Our target was a DUF6894 domain-containing protein from Sphingomonadales, possibly just one domain of it: MARYNIELRTESRVSETLQVEKADLTELRIEVARFVGDLLKDHANQIWIDEDWRVDVTDQTGLILYVMQITATNSAATAPLRR

We started from this 94-residue minibinder: GRSFEELDEEFARALREELERVAERGLDEEAVRRLVRIFDRFLVRRRGFSREEAEEFFEEFLRRLREALEEGEIPSFLITSIKFRLRFRRAASQ

In silico complex, binder last:
């Protein structure tokens, strides 16, 4: 088992840093993807307001192992609806 | 029977209802007591967490809630982040 840090950043300045223990980096990556799925499901409108979510996975030395970034863009036609 | 995922969704729903109340009326002693009961019901009694583990989850949740209220907003991701912590805790125990 090894420990990893997971940090979520968004344009709304919501930041979440968690430590997790996982034996397998492939399993860790899959669980992070499932978490992002939950974020999109639970906050479907917010991604259109923030437009950019980033999840970083680092080890205990600070080395970045995985980055997952989700981007949604309003065109000029819908930019006023973002607010 | 219910899976941990289903129990965690019920927990999230109960928390959301209480946070809506807190957003309208503030975080008073009664609100804190209701939150303690929600954490006890879902984490200790239904998920089988030790009292110590449930207290760790609750104290972090409460700290973040107080910070959000000082900033004038409850972050939209507060409930999602606790579901995230519960998901990874279960995986780590495997």
């Amino acid at each position: 088992m090894a420990r990893y840090n997971i940090e979520l950043r968004t344009e709304s300045r919501v930041s979440e840093t968690l430590q997790v223990e996982k034996a397998d980096l492939t399993e860790l990556r899959i669980e992070v993807a499932r978490f992002v799925g939950d974020l999109l499901k639970d906050h479907a409108n917010q991604i259109w307001i923030d437009e950019d979510w980033r999840v970083d996975v680092t080890d205990q030395t600070g080395l970045i192992l995985y980055v997952m970034q989700i981007t949604a863009t309003n065109s000029a036609a819908t930019a006023p609806l973002r607010r | 029977g219910r899976s941990f995922e289903e129990l965690d969704e019920e927990f999230a729903r109960a928390l959301r209802e209480e946070l809506e109340r807190v957003a309208e009326r503030g975080l008073d002693e009664e609100a804190v007591r209701r939150l303690v009961r929600i954490f006890d019901r879902f984490l200790v009694r239904r998920r089988g967490f030790s009292r110590e583990e449930a207290e760790e989850f609750f104290e972090e949740f409460l700290r973040r809630l107080r910070e959000a209220l000082e900033e004038g907003e409850i972050p939209s991701f507060l409930i999602t982040s606790i579901k995230f912590r519960l998901r990874f805790r279960r995986a780590a125990s495997q």

The site spanned the target's strands, with I6, L8, T10, W53 and the stretch from R13 to E21, and a helical surface carrying E31, F35, D38, L39, K41 and D42, beside the loop residue H43. All the structures and effects on binding you will meet were computed, and none was measured.

The first mutant was E67R+S81I, in the binder's third and fourth helices. The starting design had no reliable pose, so neither old residue had known partners. The calculation favored the pair, and it became the incumbent, our best design so far. I81 packed against the target's E16, L18 and F35, while R67 made no steady contact. Covering that largely hydrophobic patch plausibly helped, though the swaps were not tested separately.

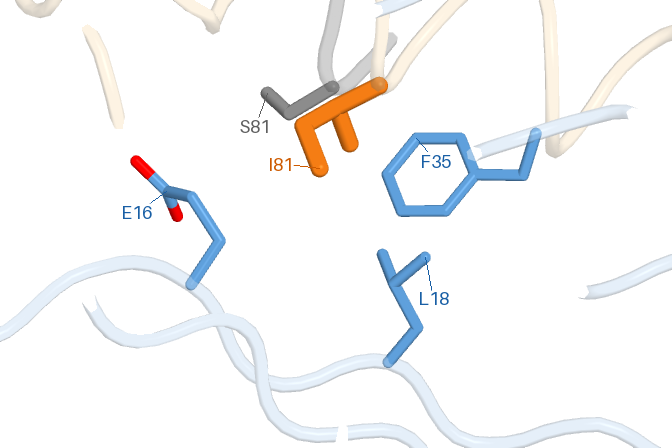
S81I beside target E16, L18 and F35, with the old side chain gray, the new one orange and target residues blue. The close-ups each come from a single predicted structure, whose polar contacts are dashed; the text follows the consensus of the predictions, so the two can differ.

Next came E9H+F88Y. E9, in the first helix, had a salt bridge to target K41, and F88, in the fourth, lay against target V20, K22, L28 and E31. This mutant was disfavored. H9 lost the bridge, while Y88 gave up L28 and hydrogen-bonded to E31. Either swap could have been responsible.

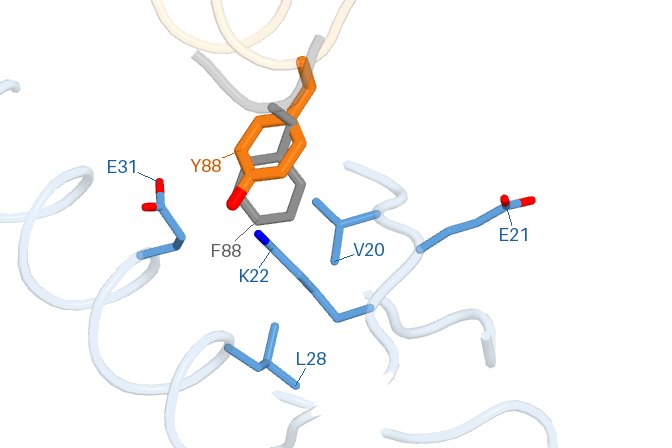
F88Y with target V20, K22, L28 and E31.

K83R+F84M altered neighbors in the fourth helix. K83 paired with target D42, and F84 nestled among target I6, L18, V20 and F35. The calculation strongly disfavored the result, and no dependable pose remained. A flexible methionine may fill that hollow less well than a ring, but the arginine could have contributed too.

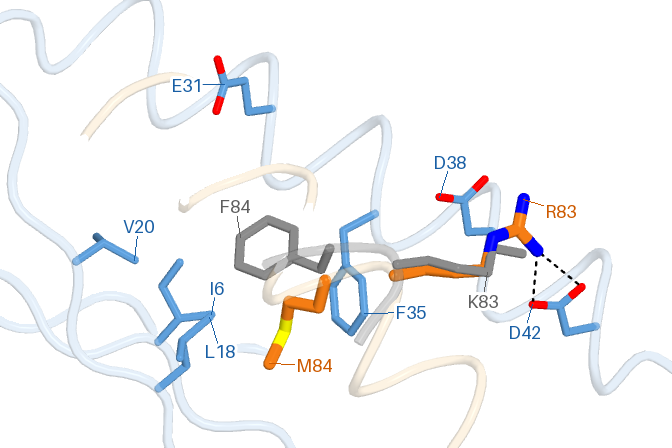
F84M and K83R with target I6, L18, V20, F35 and D42.

S76G removed the side chain from a fourth-helix residue whose backbone hydrogen-bonded to target H43. The calculation was essentially indifferent, and the incumbent stayed. Glycine made the same bond, which presumably needed no side chain.

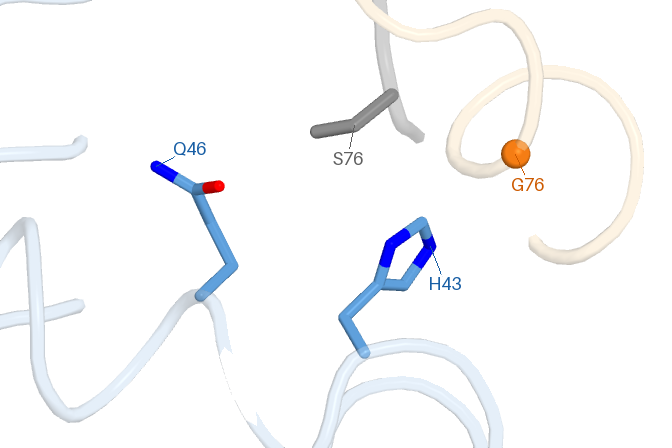
S76G near target H43 and Q46.

In R64E+I81S, the third helix's R64 had been salt-bridged to target E16 and hydrogen-bonded to the T17 backbone, while I81 covered target E16, L18 and F35. The pair was disfavored. E64 put a negative charge beside E16, and little S81 only grazed its patch, so both repulsion and lost packing were plausible costs.

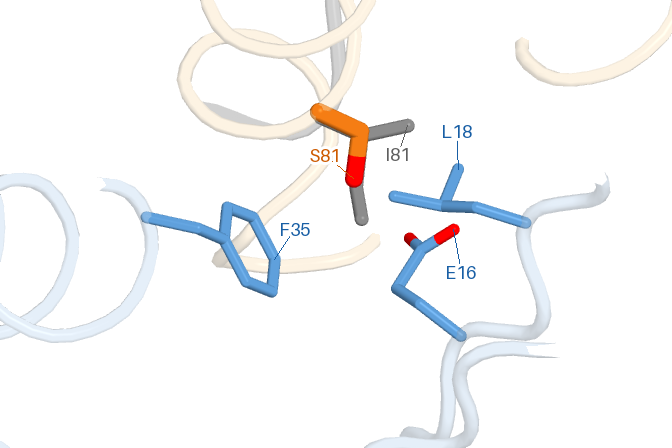
I81S with target E16, L18 and F35.

We then came to T80S+R87D, both in the fourth helix. T80 rested on target F35, D38 and L39 and hydrogen-bonded to D42 and H43. R87 bridged to target E31 and D38 and lay against the like-charged R34. This mutant was heavily disfavored, with no credible pose. Serine lacks threonine's methyl group, and aspartate would face two acids, so either might have unsettled the interface.

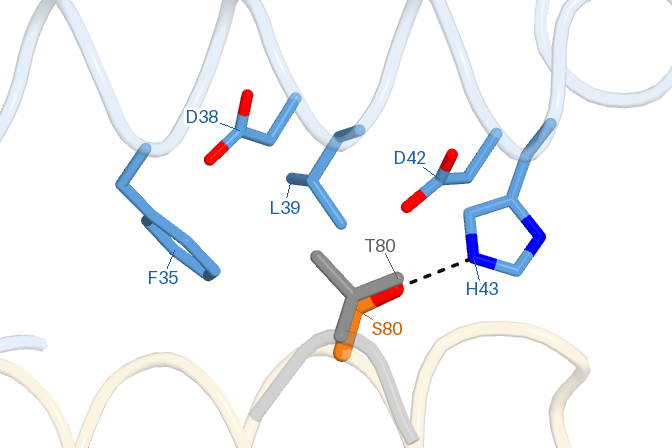
T80S with target F35, D38, L39, D42 and H43.

K83H changed only the lysine that paired with target D42. The calculation disfavored it. H83 merely brushed target F35 and D42, and the pose shifted, separating binder F77 from target L8 and L39. A shorter, mostly neutral histidine probably could not replace a salt bridge that helped position the helix.

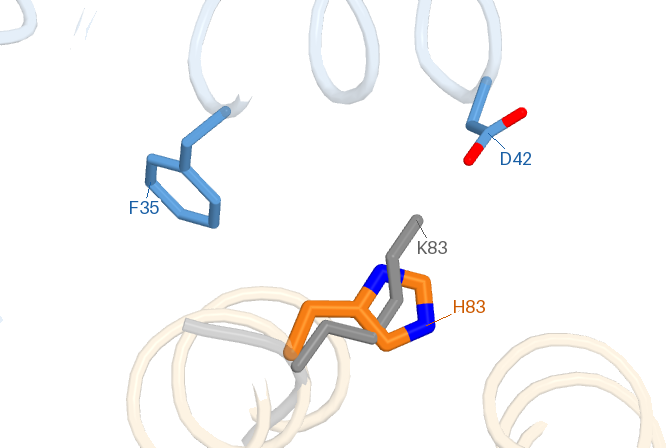
K83H near target F35 and D42, with the old binder laid onto the new pose.

F77W+I81Q involved two hydrophobic residues of the fourth helix. F77 sat among target L8, T10, L39, H43 and W53, and I81 on target E16, L18 and F35. The combination was strongly disfavored and yielded no trustworthy pose. Tryptophan may have been too bulky, or glutamine too polar.

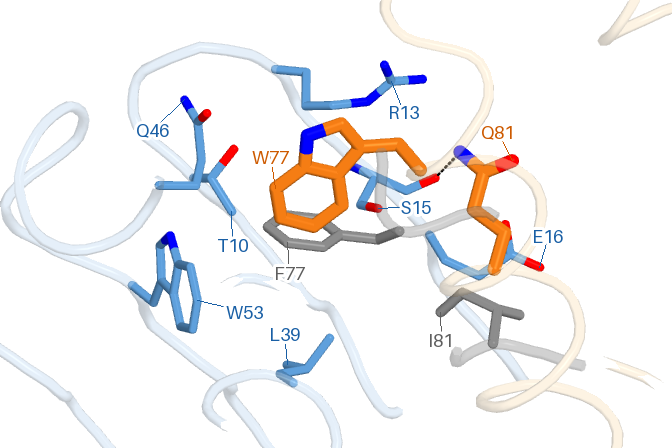
F77W and I81Q with target T10, E16, L39 and W53.

F88E put an acid in place of the ring lying on target V20, K22, L28 and E31. Favored by the calculation, it became the new incumbent. E88 made only glancing contact with target V20, E21 and K22. Binder R85 gained a hydrogen bond to the target's Q19 backbone, while R87 lost its bridge to E31 and its proximity to R34. Perhaps removing the ring let the helix settle differently, but the contacts offered no clear explanation.

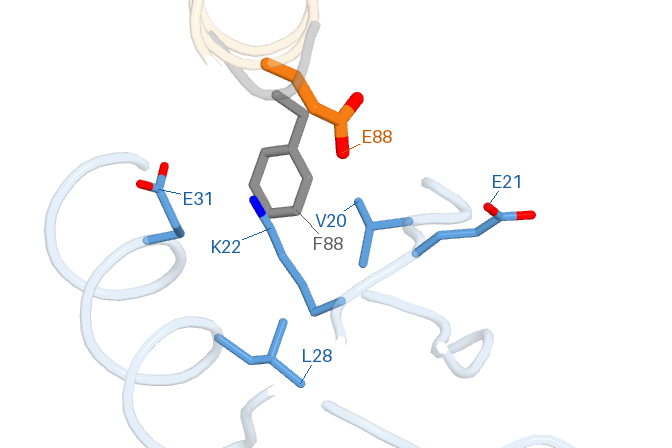
F88E with target V20, E21, K22, L28 and E31.

With E88 carried forward, F77M replaced the ring touching target L8, T10, S15, L39, H43 and W53. It was disfavored by a wide margin. Methionine kept L8, L39 and H43 but lost the others, suggesting that this pocket needed a broad ring and not just something greasy.

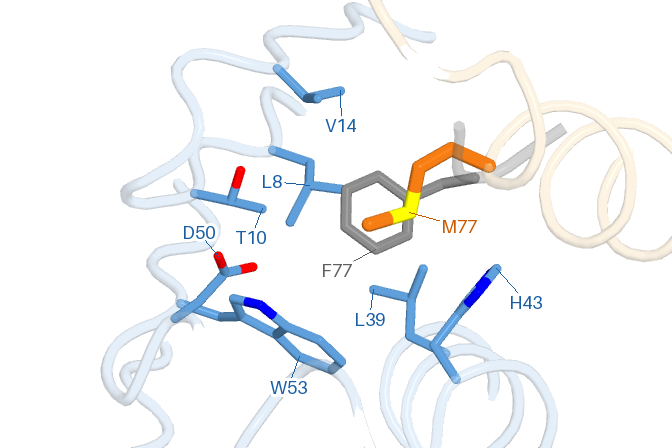
F77M with target L8, T10, L39, H43 and W53.

F84R put a charge where phenylalanine packed against target I6, L18, V20 and F35. The calculation came down heavily against it. Arginine touched L18 and formed a salt bridge with target E31, but abandoned I6, V20 and F35. The new ion pair apparently could not repay the lost hydrophobic packing.

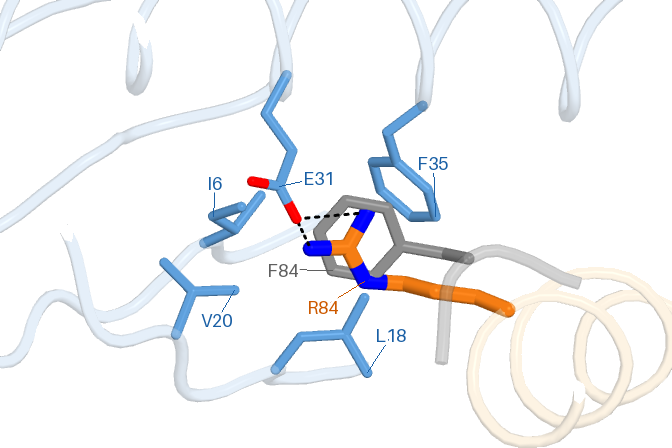
F84R with target I6, L18, V20, E31 and F35.

E73Y+K83Y exchanged two charged residues for tyrosines. E73, in a loop, was bridged to target R13, and K83 to target D42, with K41 nearby. This mutant was strongly disfavored. Y73 lay along target R13, V14 and E16 and hydrogen-bonded to E16, while Y83 found no lasting partner. The lost salt bridges probably outweighed the new packing, though their shares were unknown.

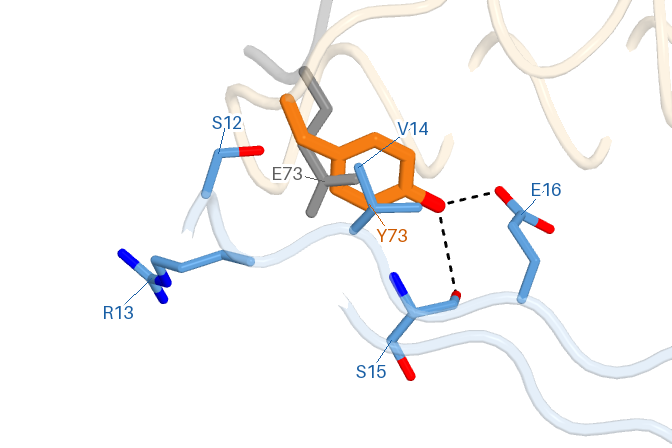
E73Y with target R13, V14 and E16.

E9A trimmed the glutamate that paired with target K41 while sitting near the like-charged D42. The calculation disfavored the swap. Alanine held no steady contact, so the bridge seemed worth having despite the neighboring acid. Its loss could also have explained the earlier E9H+F88Y result.

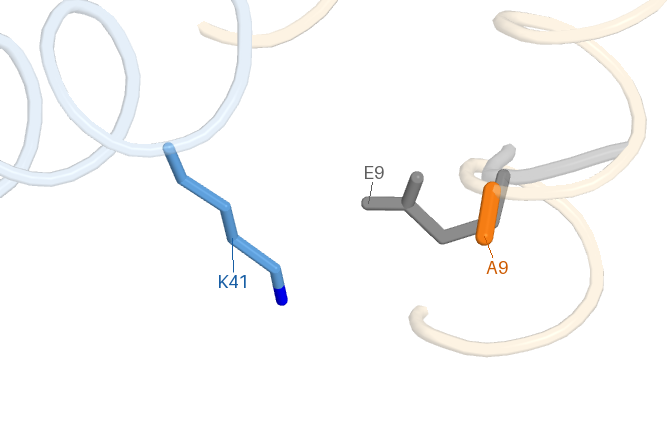
E9A opposite target K41.

In I79R+T80I, the fourth helix's I79 had scarcely reached target D42, whereas T80 packed on target F35, D38 and L39 and hydrogen-bonded to D42 and H43. The pair was sharply disfavored, and the pose became unreliable. Isoleucine has no hydroxyl to offer those polar partners, a possible cause, although the arginine could not be excluded.

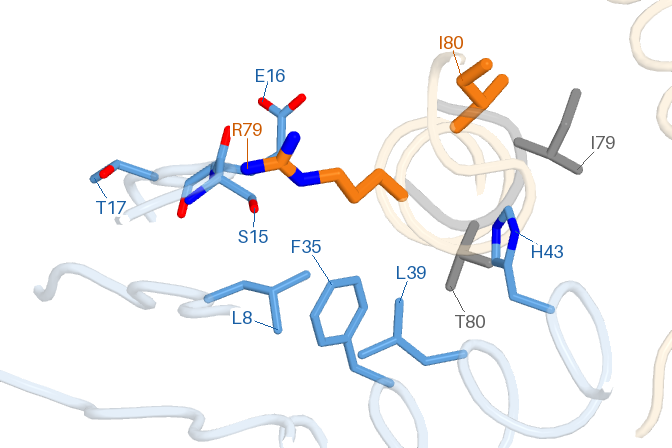
T80I and I79R near target F35, L39 and H43, with the mutant laid onto the earlier design's pose.

R64E then appeared alone, replacing the arginine that engaged target E16 and the T17 backbone. It was disfavored by the calculation. E64 again sat near E16, binder I81 slipped off target F35, and R85 lost its backbone bond to target Q19. Turning attraction into repulsion seemed costly even with the isoleucine retained.

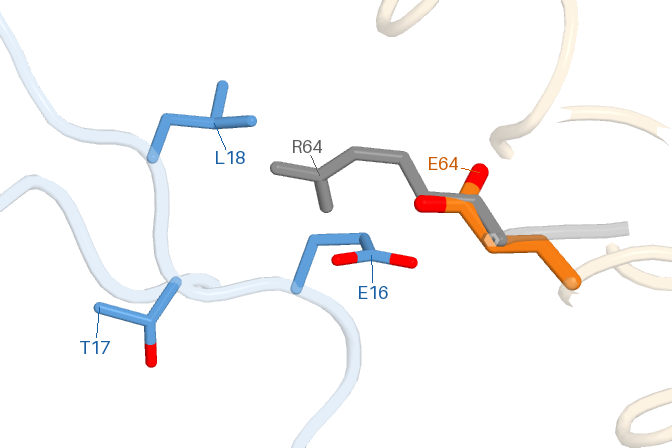
R64E with target E16, T17 and L18.

I74D changed a loop residue that had no steady contact with the target. The calculation favored it, making this mutant the incumbent. D74 only skimmed target R13, V14 and Q46, but neighboring binder E73 now packed on V14 and hydrogen-bonded to the S15 backbone, albeit near the like-charged E16. The benefit may have been indirect, through a repositioned loop.

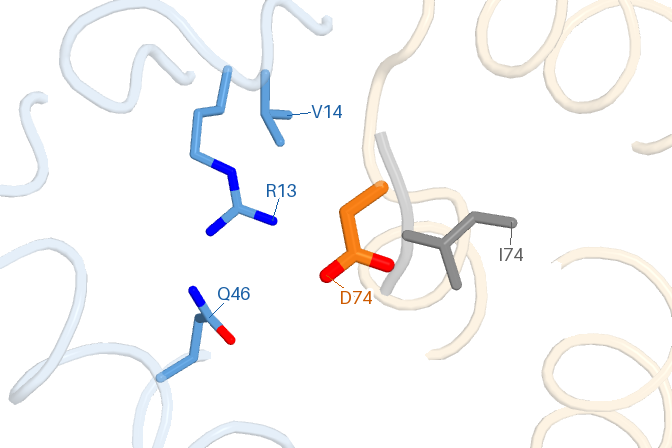
I74D with target R13, V14 and Q46.

K83R+R87K, made with D74 in place, exchanged one base for the other at both positions. K83 touched target D38 and bridged to D42, while R87 bridged to target D38 near R34. The exchange was disfavored. Both salt bridges survived, but position 83 no longer packed on D38, and binder I79 lost target D42 and H43. Side-chain shape apparently mattered along with charge, though neither swap could be singled out.

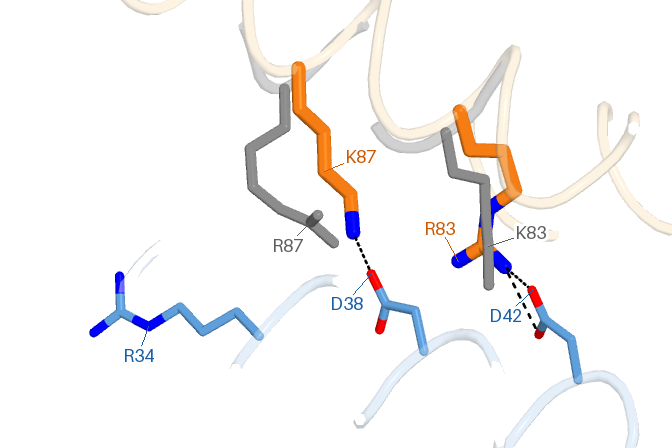
K83R and R87K with target R34, D38 and D42.

The best design overall therefore carried E67R+I74D+S81I+F88E. The calculation favored it far above the start and gave it a confident interface, in which R67 now bridged to target E16 and hydrogen-bonded to the S15 backbone.

Here is its sequence: GRSFEELDEEFARALREELERVAERGLDEEAVRRLVRIFDRFLVRRRGFSREEAEEFFEEFLRRLRRALEEGEDPSFLITIIKFRLRERRAASQ

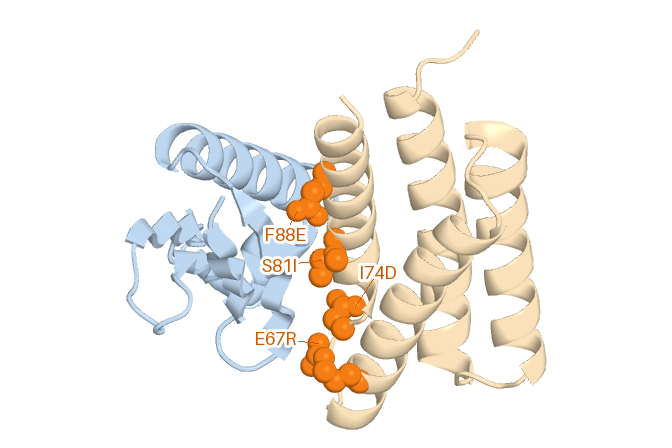
The final complex, with the target pale blue, the binder pale orange and side chains that differ from the start as orange spheres.

So what did this target want? The predictions favored a hydrophobic face on the binder's fourth helix, laid between the target's strands and helical surface. That meant phenylalanine at 77 against target L8, L39 and W53, phenylalanine at 84 against I6, L18, V20 and F35, and probably isoleucine at 81 between them. Threonine at 80 supplied both packing and hydrogen bonds, though it was only ever changed alongside another residue.

Around that core, the predictions favored complementary charges: binder K83 facing target D42, binder E9 facing K41, and binder R64 facing E16. Binder R87 and R67 added bridges to D38 and E16, although their individual worth was untested. At the margins, acids at binder positions 74 and 88 were preferred to the original hydrophobic residues, despite making little contact.

The swaps to avoid, by these predictions, were those that replaced the rings at 77 and 84, gave up the salt bridges at 9 and 83, or put an acid at 64. New contacts and conserved charges did not guarantee a better computed result.